Student: The target is NRPS Kj12C-NDD, NRPS Kj12B-CDD, from Xenorhabdus stockiae.

Target sequence: GIDAAQIVDEALEQGITLFVVNNRLQYETSRDSIPTELLNKWKQHKQELIDFLNQLDSEEQTKGSGSGSGSGSGSLLKEKRKHFQAEQNSSQEYLRGEI

Starting minibinder: QEEIEEEIEEELRRIFRAAGNLTPEQREEANTFIRKFARNFGSMSPRQFMQWVKRIAYWARQNVSEEAAEQVEEALIRFYLR

Computed backbone of the complex, before any changes:
């Protein structure tokens, strides 16, 4: 069978980011549109994708709070903000939607 | 672009090689992640980049070690911030 990790990886390879906001499955992409077949696959596995993505986010948050070496986190956040500004300069037209 | 892709591949392979415990199957899976990340690196949005980082680090935590996952995250962020 297909698992959620494989679906997420296949989307990333095609320039599509799957993520969860308020327990709702979202996508963001630089593509002009999402093939119907991909949308149907994501809808078919929606809860599995939400569960996996929540697990990914939880492990990232737990690692950040459970580690004794959190002082470097502030530096990484600053660097992320720099890249957000640079991305705006390159004209970011991202298609976003809910699945 | 091609030079930075090679640097990314070399560094990530170094991290996984130093861990020492990968089966041939796991090593091929790691190589696949590395190759795909490097190929897409120059065209990533910040959200797409962070999803790649989370995914590779998750794989490393499950298959290698927490230390390898931390090294991957640090390395990928360093490349992205160049």
């Amino acid at each position: 069978g297909i698992d959620a990790a494989q679906i997420v990886d296949e989307a990333l390879e095609q320039g599509i980011t799957l993520f969860v906001v308020n327990n709702r499955l979202q996508y963001e992409t630089s593509r002009d549109s999402i093939p119907t077949e991909l949308l149907n696959k994501w809808k078919q596995h929606k809860q599995e994708l939400i569960d996996f993505l929540n697990q990914l986010d939880s492990e990232e948050q737990t690692k950040g709070s459970g580690s004794g070496s959190g002082s470097g986190s502030g530096s990484l956040l600053k660097e992320k903000r720099k890249h957000f500004q640079a991305e705006q300069n390159s004209s970011q037209e991202y298609l976003r939607g809910e699945i | 672009q091609e030079e930075i892709e090679e640097e990314i591949e070399e560094e990530l392979r170094r991290i996984f090689r130093a861990a020492g415990n990968l089966t041939p199957e796991q090593r091929e899976e790691a190589n696949t992640f590395i190759r795909k990340f490097a190929r897409n690196f120059g065209s990533m949005s910040p959200r797409q980049f962070m999803q790649w980082v989370k995914r590779i680090a998750y794989w490393a935590r499950q298959n290698v070690s927490e230390e390898a996952a931390e090294q991957v995250e640090e390395a990928l962020i360093r490349f992205y911030l160049r």

Tutor: Every structure and every effect on binding here is a computer prediction, not a measurement.

Student: What does the first trial, F33N+W52K+K54N+R55F, do to the binder?

Tutor: It brings a large predicted loss. In the starting design, our parent, F33 rests against target D9 and W52 against target L12, while K54 and R55 form salt bridges with target D57 and D9. The variant cannot be placed reliably, so its contacts are unknown. Removing both bridges and putting a charge beside a leucine may all contribute.

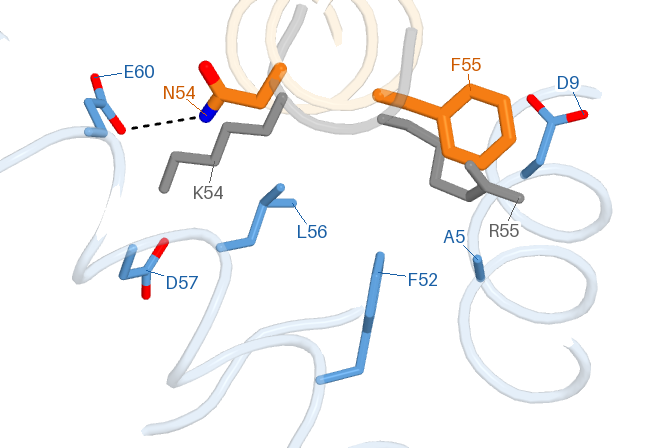
R55F and K54N near target D9, F52, L56 and D57, with old side chains gray, new ones orange and target residues blue. In every panel, a dashed line is a polar contact in that particular model; the discussion ignores those that don't recur across predictions.

Student: How about E9R+W52Y+E70R?

Tutor: The modelled interface deteriorates. Binder Y52 still meets target L12, but R70 in helix 4 loses the contact with target K63, plausibly because both are positive. Binder position 9 has no steady partner either way. Elsewhere, binder E73 gains a bridge to target R81, and F33 leaves target D9.

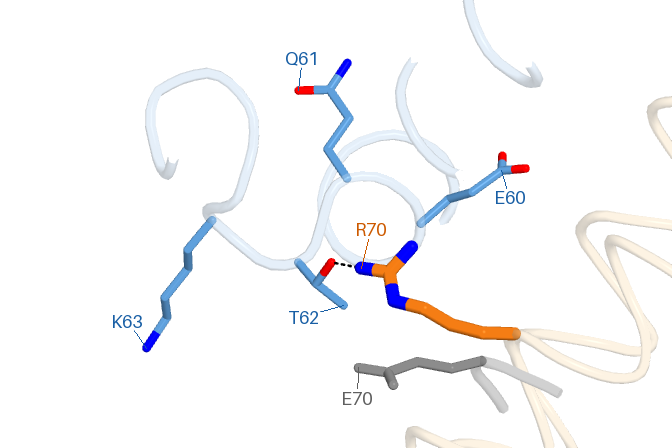
E70R beside target E60 and K63.

Student: And Q48A+Q51M, both in helix 3?

Tutor: A predicted gain, so this becomes the parent. Binder Q51 touched target L12 and T17 and hydrogen-bonded to the L18 backbone. Methionine gives up that bond but adds target V8 and L53, suggesting that this largely hydrophobic patch prefers a flexible nonpolar side chain. Binder A48 leaves target G15 and only grazes L12 and T17. Neither replacement can take sole credit.

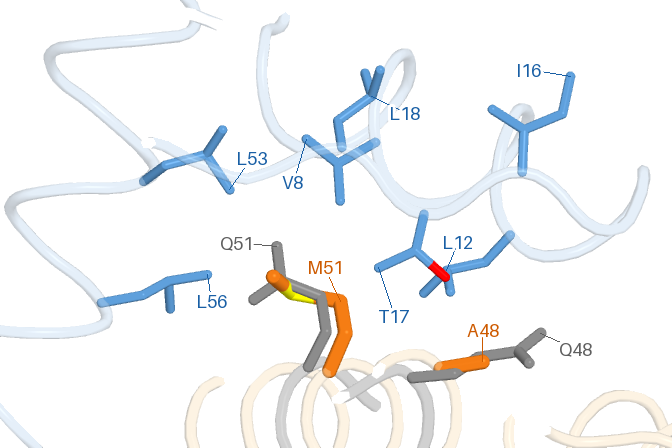
Q51M and Q48A among target V8, L12, T17 and L53.

Student: What comes of N21G+A38L+N40R?

Tutor: The modelled interface improves, and all three are carried forward. In helix 2, N40 only brushed target E13, whereas R40 lightly reaches target L12 through G15 and S30. Binder E66 also gains a salt bridge with target K63. Binder positions 21 and 38 make no steady target contact, so the contacts explain little here.

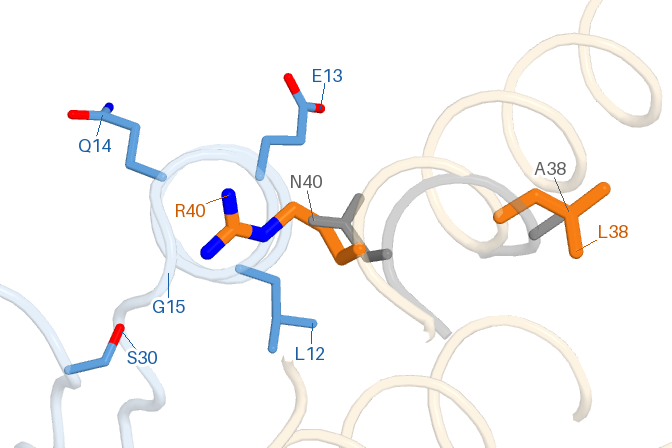
N40R and A38L with target L12 through G15 and S30.

Student: Next is R40K+A48D+L81Y.

Tutor: That gives a large predicted loss, despite new contacts. Binder K40 hydrogen-bonds to the target E13 backbone, D48 bonds to target T17, and Y81 adds target K80 and H83 to F84. However, binder S45 loses its bond to target E28, and W52 leaves E13. An aspartate near the target's acidic E28 may be unwelcome where alanine fitted.

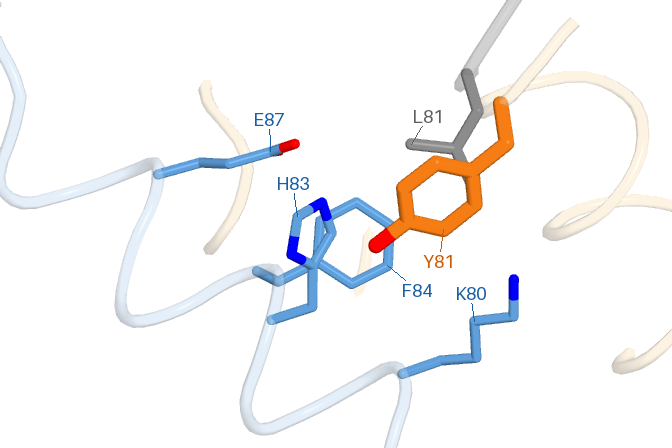
L81Y with target K80, H83 and F84.

Student: What happens with S45W+A48H+R55K+R78Y?

Tutor: The modelled interface deteriorates sharply. In the loop, W45 keeps the bond to target E28 and spreads onto T29 and S30. Binder H48 bonds to target T17, and position 78 remains unengaged. K55 preserves the bridge to target D9 but trades V8 and F52 for packing against D9 and L12. That trade, or crowding around binder positions 45 and 48, could be responsible.

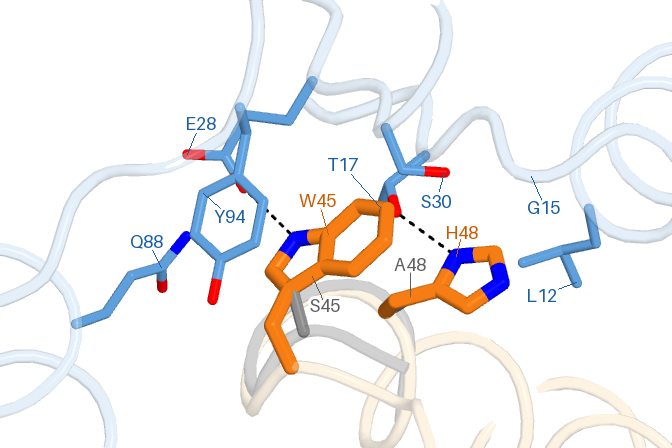
S45W and A48H near target T17, E28, S30 and Y94.

Student: And M50L+E73S?

Tutor: The prediction is essentially unchanged, and the parent stays. Binder L50 keeps methionine's contact with target F84 and adds R81, consistent with one hydrophobic side chain standing in for another. Binder E73 only skimmed target K63 and L77, so serine has little to lose.

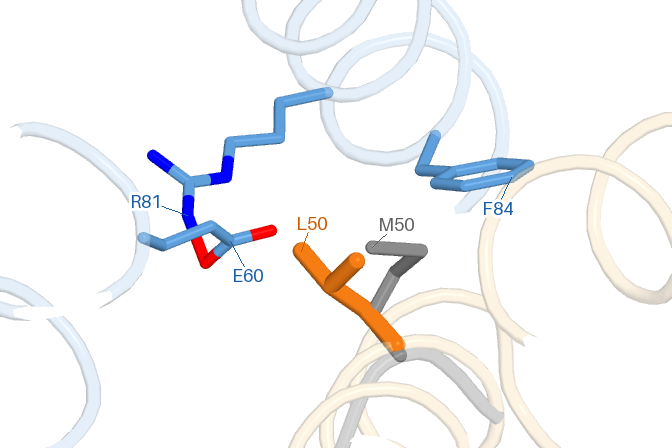
M50L beside target R81 and F84.

Student: How does R40Q+M51N+Y58F+I77V fare?

Tutor: The predicted loss is large. Binder N51 bonds to the target L18 backbone, as glutamine once did, but abandons V8, L12 and L53. Binder R55 also loses target V8 and F52. Meanwhile Q40 gains bonds to the target backbone, F58 packs more widely, and V77 keeps its partners. Polar bonds seem a poor exchange for the hydrophobic packing around binder position 51.

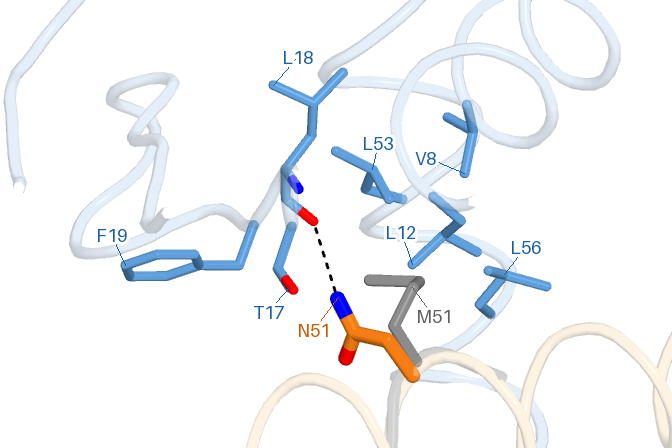
M51N among target V8, L12, T17, L18 and L53.

Student: What about K36R+K54N+E70D+E73D?

Tutor: The modelled interface holds level, so none is kept. Binder R36 retains the bridge to target E13. N54 gives up bridges to target D57 and E60, though it still touches E60, the shorter D70 scarcely reaches target K63, and D73 has no steady partner. Either those bridges matter little, or a new one from binder R39 to target E13 helps compensate.

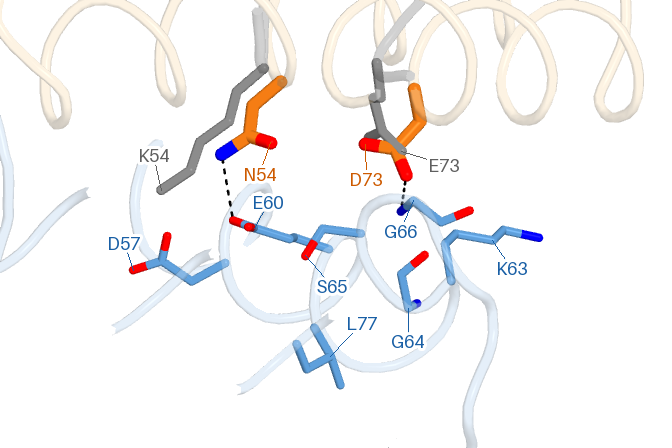
K54N and E73D with target D57, E60 and K63.

Student: Then R47S+I77K+R78Y?

Tutor: A predicted loss. Binder R47, early in helix 3, lay across target T17, F19 and Q88 and formed a salt bridge with E28. Serine manages only a hydrogen bond to E28. Binder K77 loses isoleucine's packing against target K80 and F84, Y78 finds no partner, and the binder shifts on the target. Lost packing at either site could explain the result.

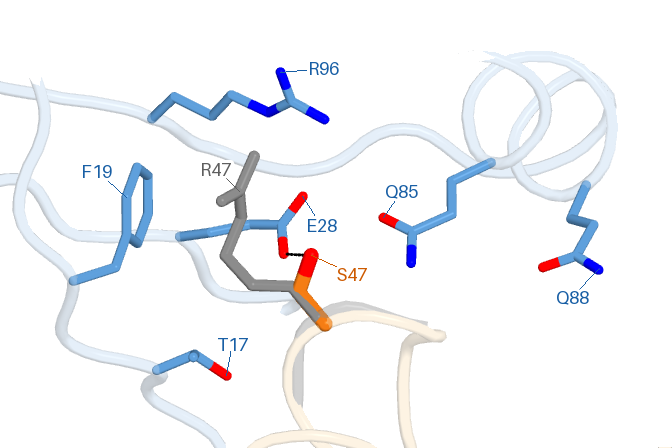
R47S near target T17, F19, E28 and Q88.

Student: What do the charge reversals E70R+E73R do?

Tutor: They leave the prediction about where it was, and the parent stands. Binder position 70 loses its bridge to target K63, while R73 forms one with target E60. With both charges on offer nearby, helix 4 may simply exchange one pairing for another.

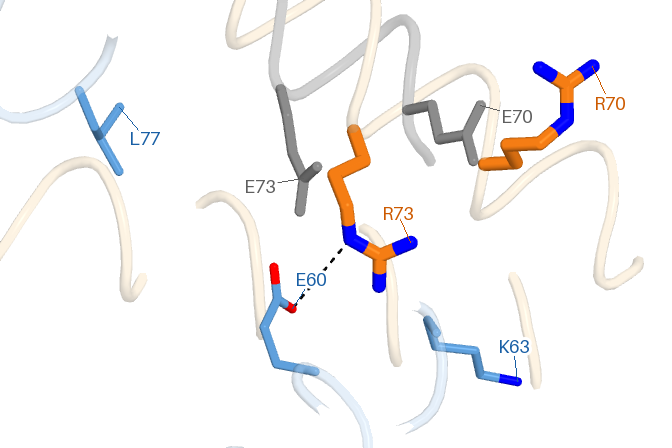
E73R and E70R beside target E60 and K63.

Student: And K36R+R47E+F49I+E70Y?

Tutor: Here the modelled interface deteriorates greatly. Binder E47 loses all of arginine's contacts and bonds to target Q85 instead, probably repelled by target E28. The other changes look milder: R36 still bridges to target E13, I49 still touches target F84, and Y70 leans on target K63 in place of a salt bridge.

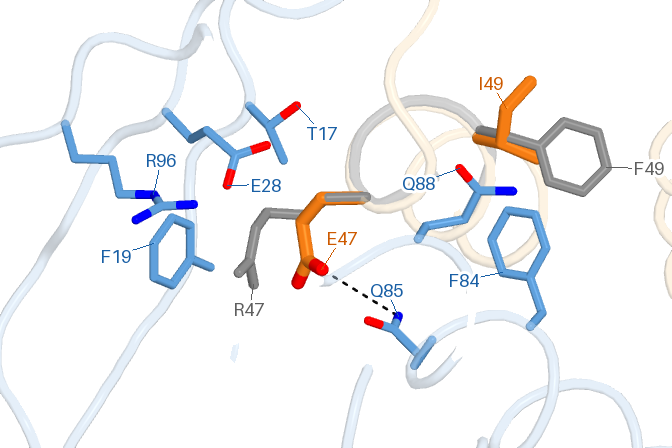
R47E and F49I with target F19, E28, F84 and Q85.

Student: How does R55K+I77F turn out?

Tutor: As a large predicted loss. Binder K55 again keeps the bridge to target D9 while losing V8 and F52, and M51 slips off target T17. Binder F77 retains target K80 and F84 and adds L77. Its bulk could be a problem, but the repeated lysine result suggests that binder position 55 needs arginine's reach and flat guanidinium group as well as its charge.

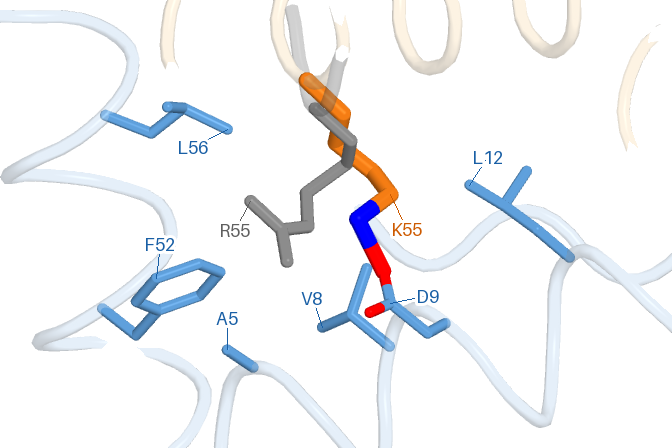
R55K among target V8, D9, L12 and F52.

Student: What of R47H+E66L+E70W?

Tutor: The modelled interface deteriorates. Binder H47 keeps arginine's packing partners but offers target E28 a hydrogen bond instead of a salt bridge. L66 and W70 both forfeit bridges to target K63, although tryptophan still touches it. Lost charge pairing is a likely cause, but the sites cannot be separated.

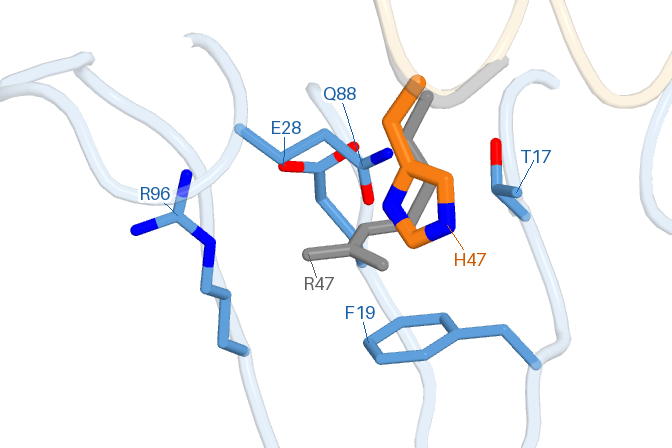
R47H near target T17, F19, E28 and Q88.

Student: Next comes I4E+K36R+P46G+F49Y.

Tutor: No appreciable change is predicted, and the parent remains. Binder position 4 makes no steady contact, and R36 pairs with target E13 as lysine did. G46 loses proline's contact with target E87, and Y49 leaves target F84, which suggests that those contacts are dispensable.

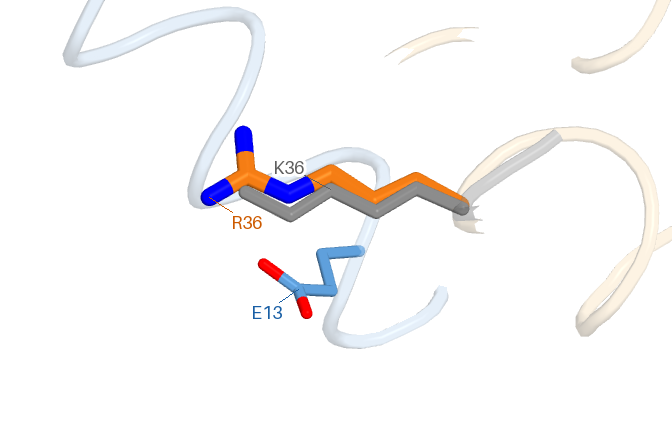
K36R beside target E13.

Student: And K36R+P46N+E66P+E73R?

Tutor: This yields a predicted gain and becomes the parent. Binder R36 keeps its bridge to target E13, R39 adds another, and R40 bonds to the E13 backbone and touches target Q14. N46 leaves target E87 and grazes K80, P66 drops the bridge to target K63, and R73 brushes target E59 and E60. The arginines gathered around E13 may help, but K36R also appeared in trials without a gain, so it cannot be credited alone.

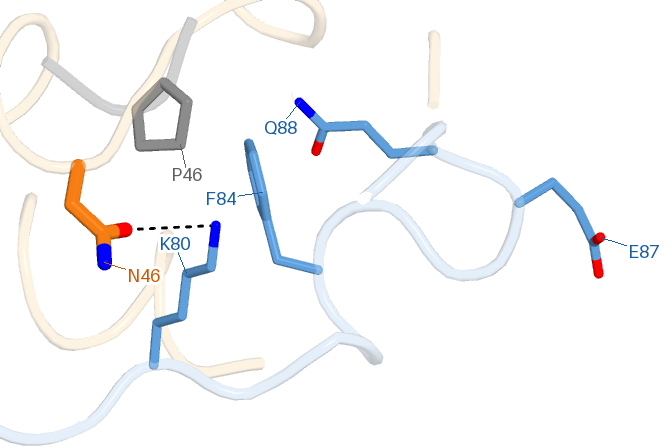
P46N with target K80, F84, E87 and Q88.

Student: What does E25A+F41Y change?

Tutor: The modelled interface is much the same, and neither is adopted. Binder positions 25, in helix 2, and 41, in the following loop, lack steady target contacts before and after. Binder R73 settles against target E60 and K63 without evident benefit.

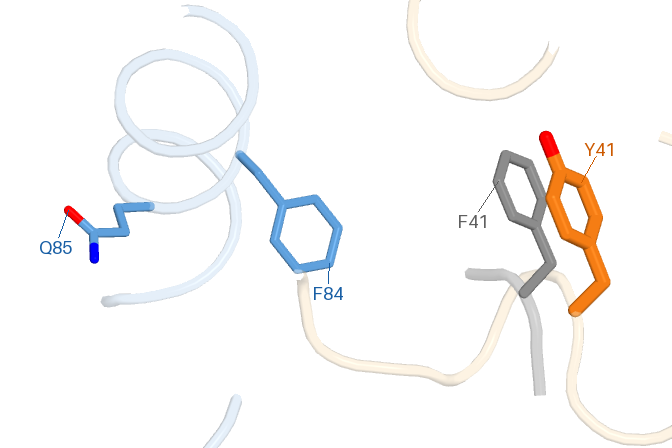
F41Y with target F84 and Q85.

Student: And R39F+F41V+R73K?

Tutor: That is a predicted loss. Binder F39 cannot keep arginine's bridge to target E13, and Y80 loses target K80, although K73 gains a bridge to target E60. The missing E13 pairing is a plausible cause. V41 has no steady target contact, but a smaller side chain there might disturb the binder's own packing.

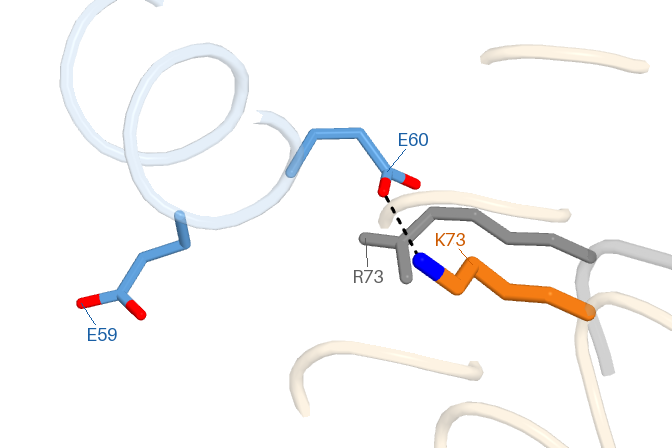
R73K beside target E59 and E60.

Student: Which design comes out best overall?

Tutor: The one combining Q48A+Q51M, N21G+A38L+N40R and K36R+P46N+E66P+E73R. It shows a large predicted gain over the start, and its interface is modelled with confidence.

Final sequence: QEEIEEEIEEELRRIFRAAGGLTPEQREEANTFIRRFLRRFGSMSNRAFMMWVKRIAYWARQNVSPEAAEQVREALIRFYLR

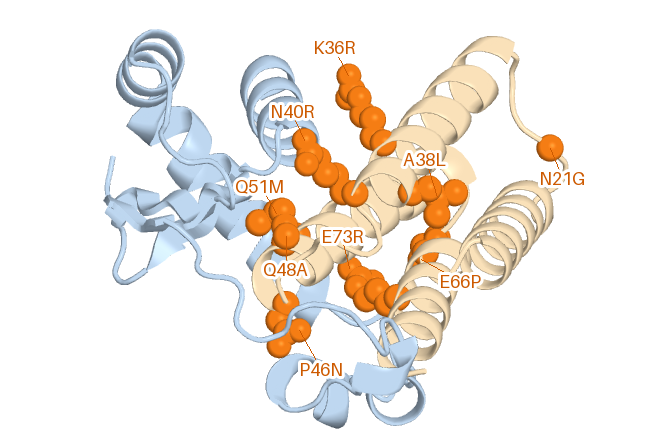
The final complex, with the target pale blue, the binder pale orange and side chains that differ from the start as orange spheres.

Student: So what does this target want from a binder?

Tutor: Replacements always came in groups, so preferences at single positions are inferences. The predictions favor an interface centred on binder helix 3, with methionine at 51 against target V8, L12, T17 and L53. On either side they favor arginines that combine packing with a salt bridge: R47 lies on target T17 and F19 and pairs with E28, while R55 lies on target V8, F52 and L56 and pairs with D9. They also favor a small residue at binder position 48 and tryptophan at 52, against target L12.

Around that centre, the favored design meets the target's acids with positive side chains: binder R36, R39 and R40 at target E13, K54 at target D57, and R61 at target E59. Binder Y58 bonds to target Q55 and covers L56, and in helix 4, I77, Y80 and L81 rest against target L76 or K80. Binder positions 46, 49, 50 and 73 appear more forgiving.

The predictions argue against replacing binder R47 or R55, even with lysine at 55, and against a polar residue at 51 or an acidic or bulky one at 48. Every trial altering binder W52 or I77 also brings a predicted loss. Above all, they favor preserving the central packing and charge pairs over collecting extra hydrogen bonds.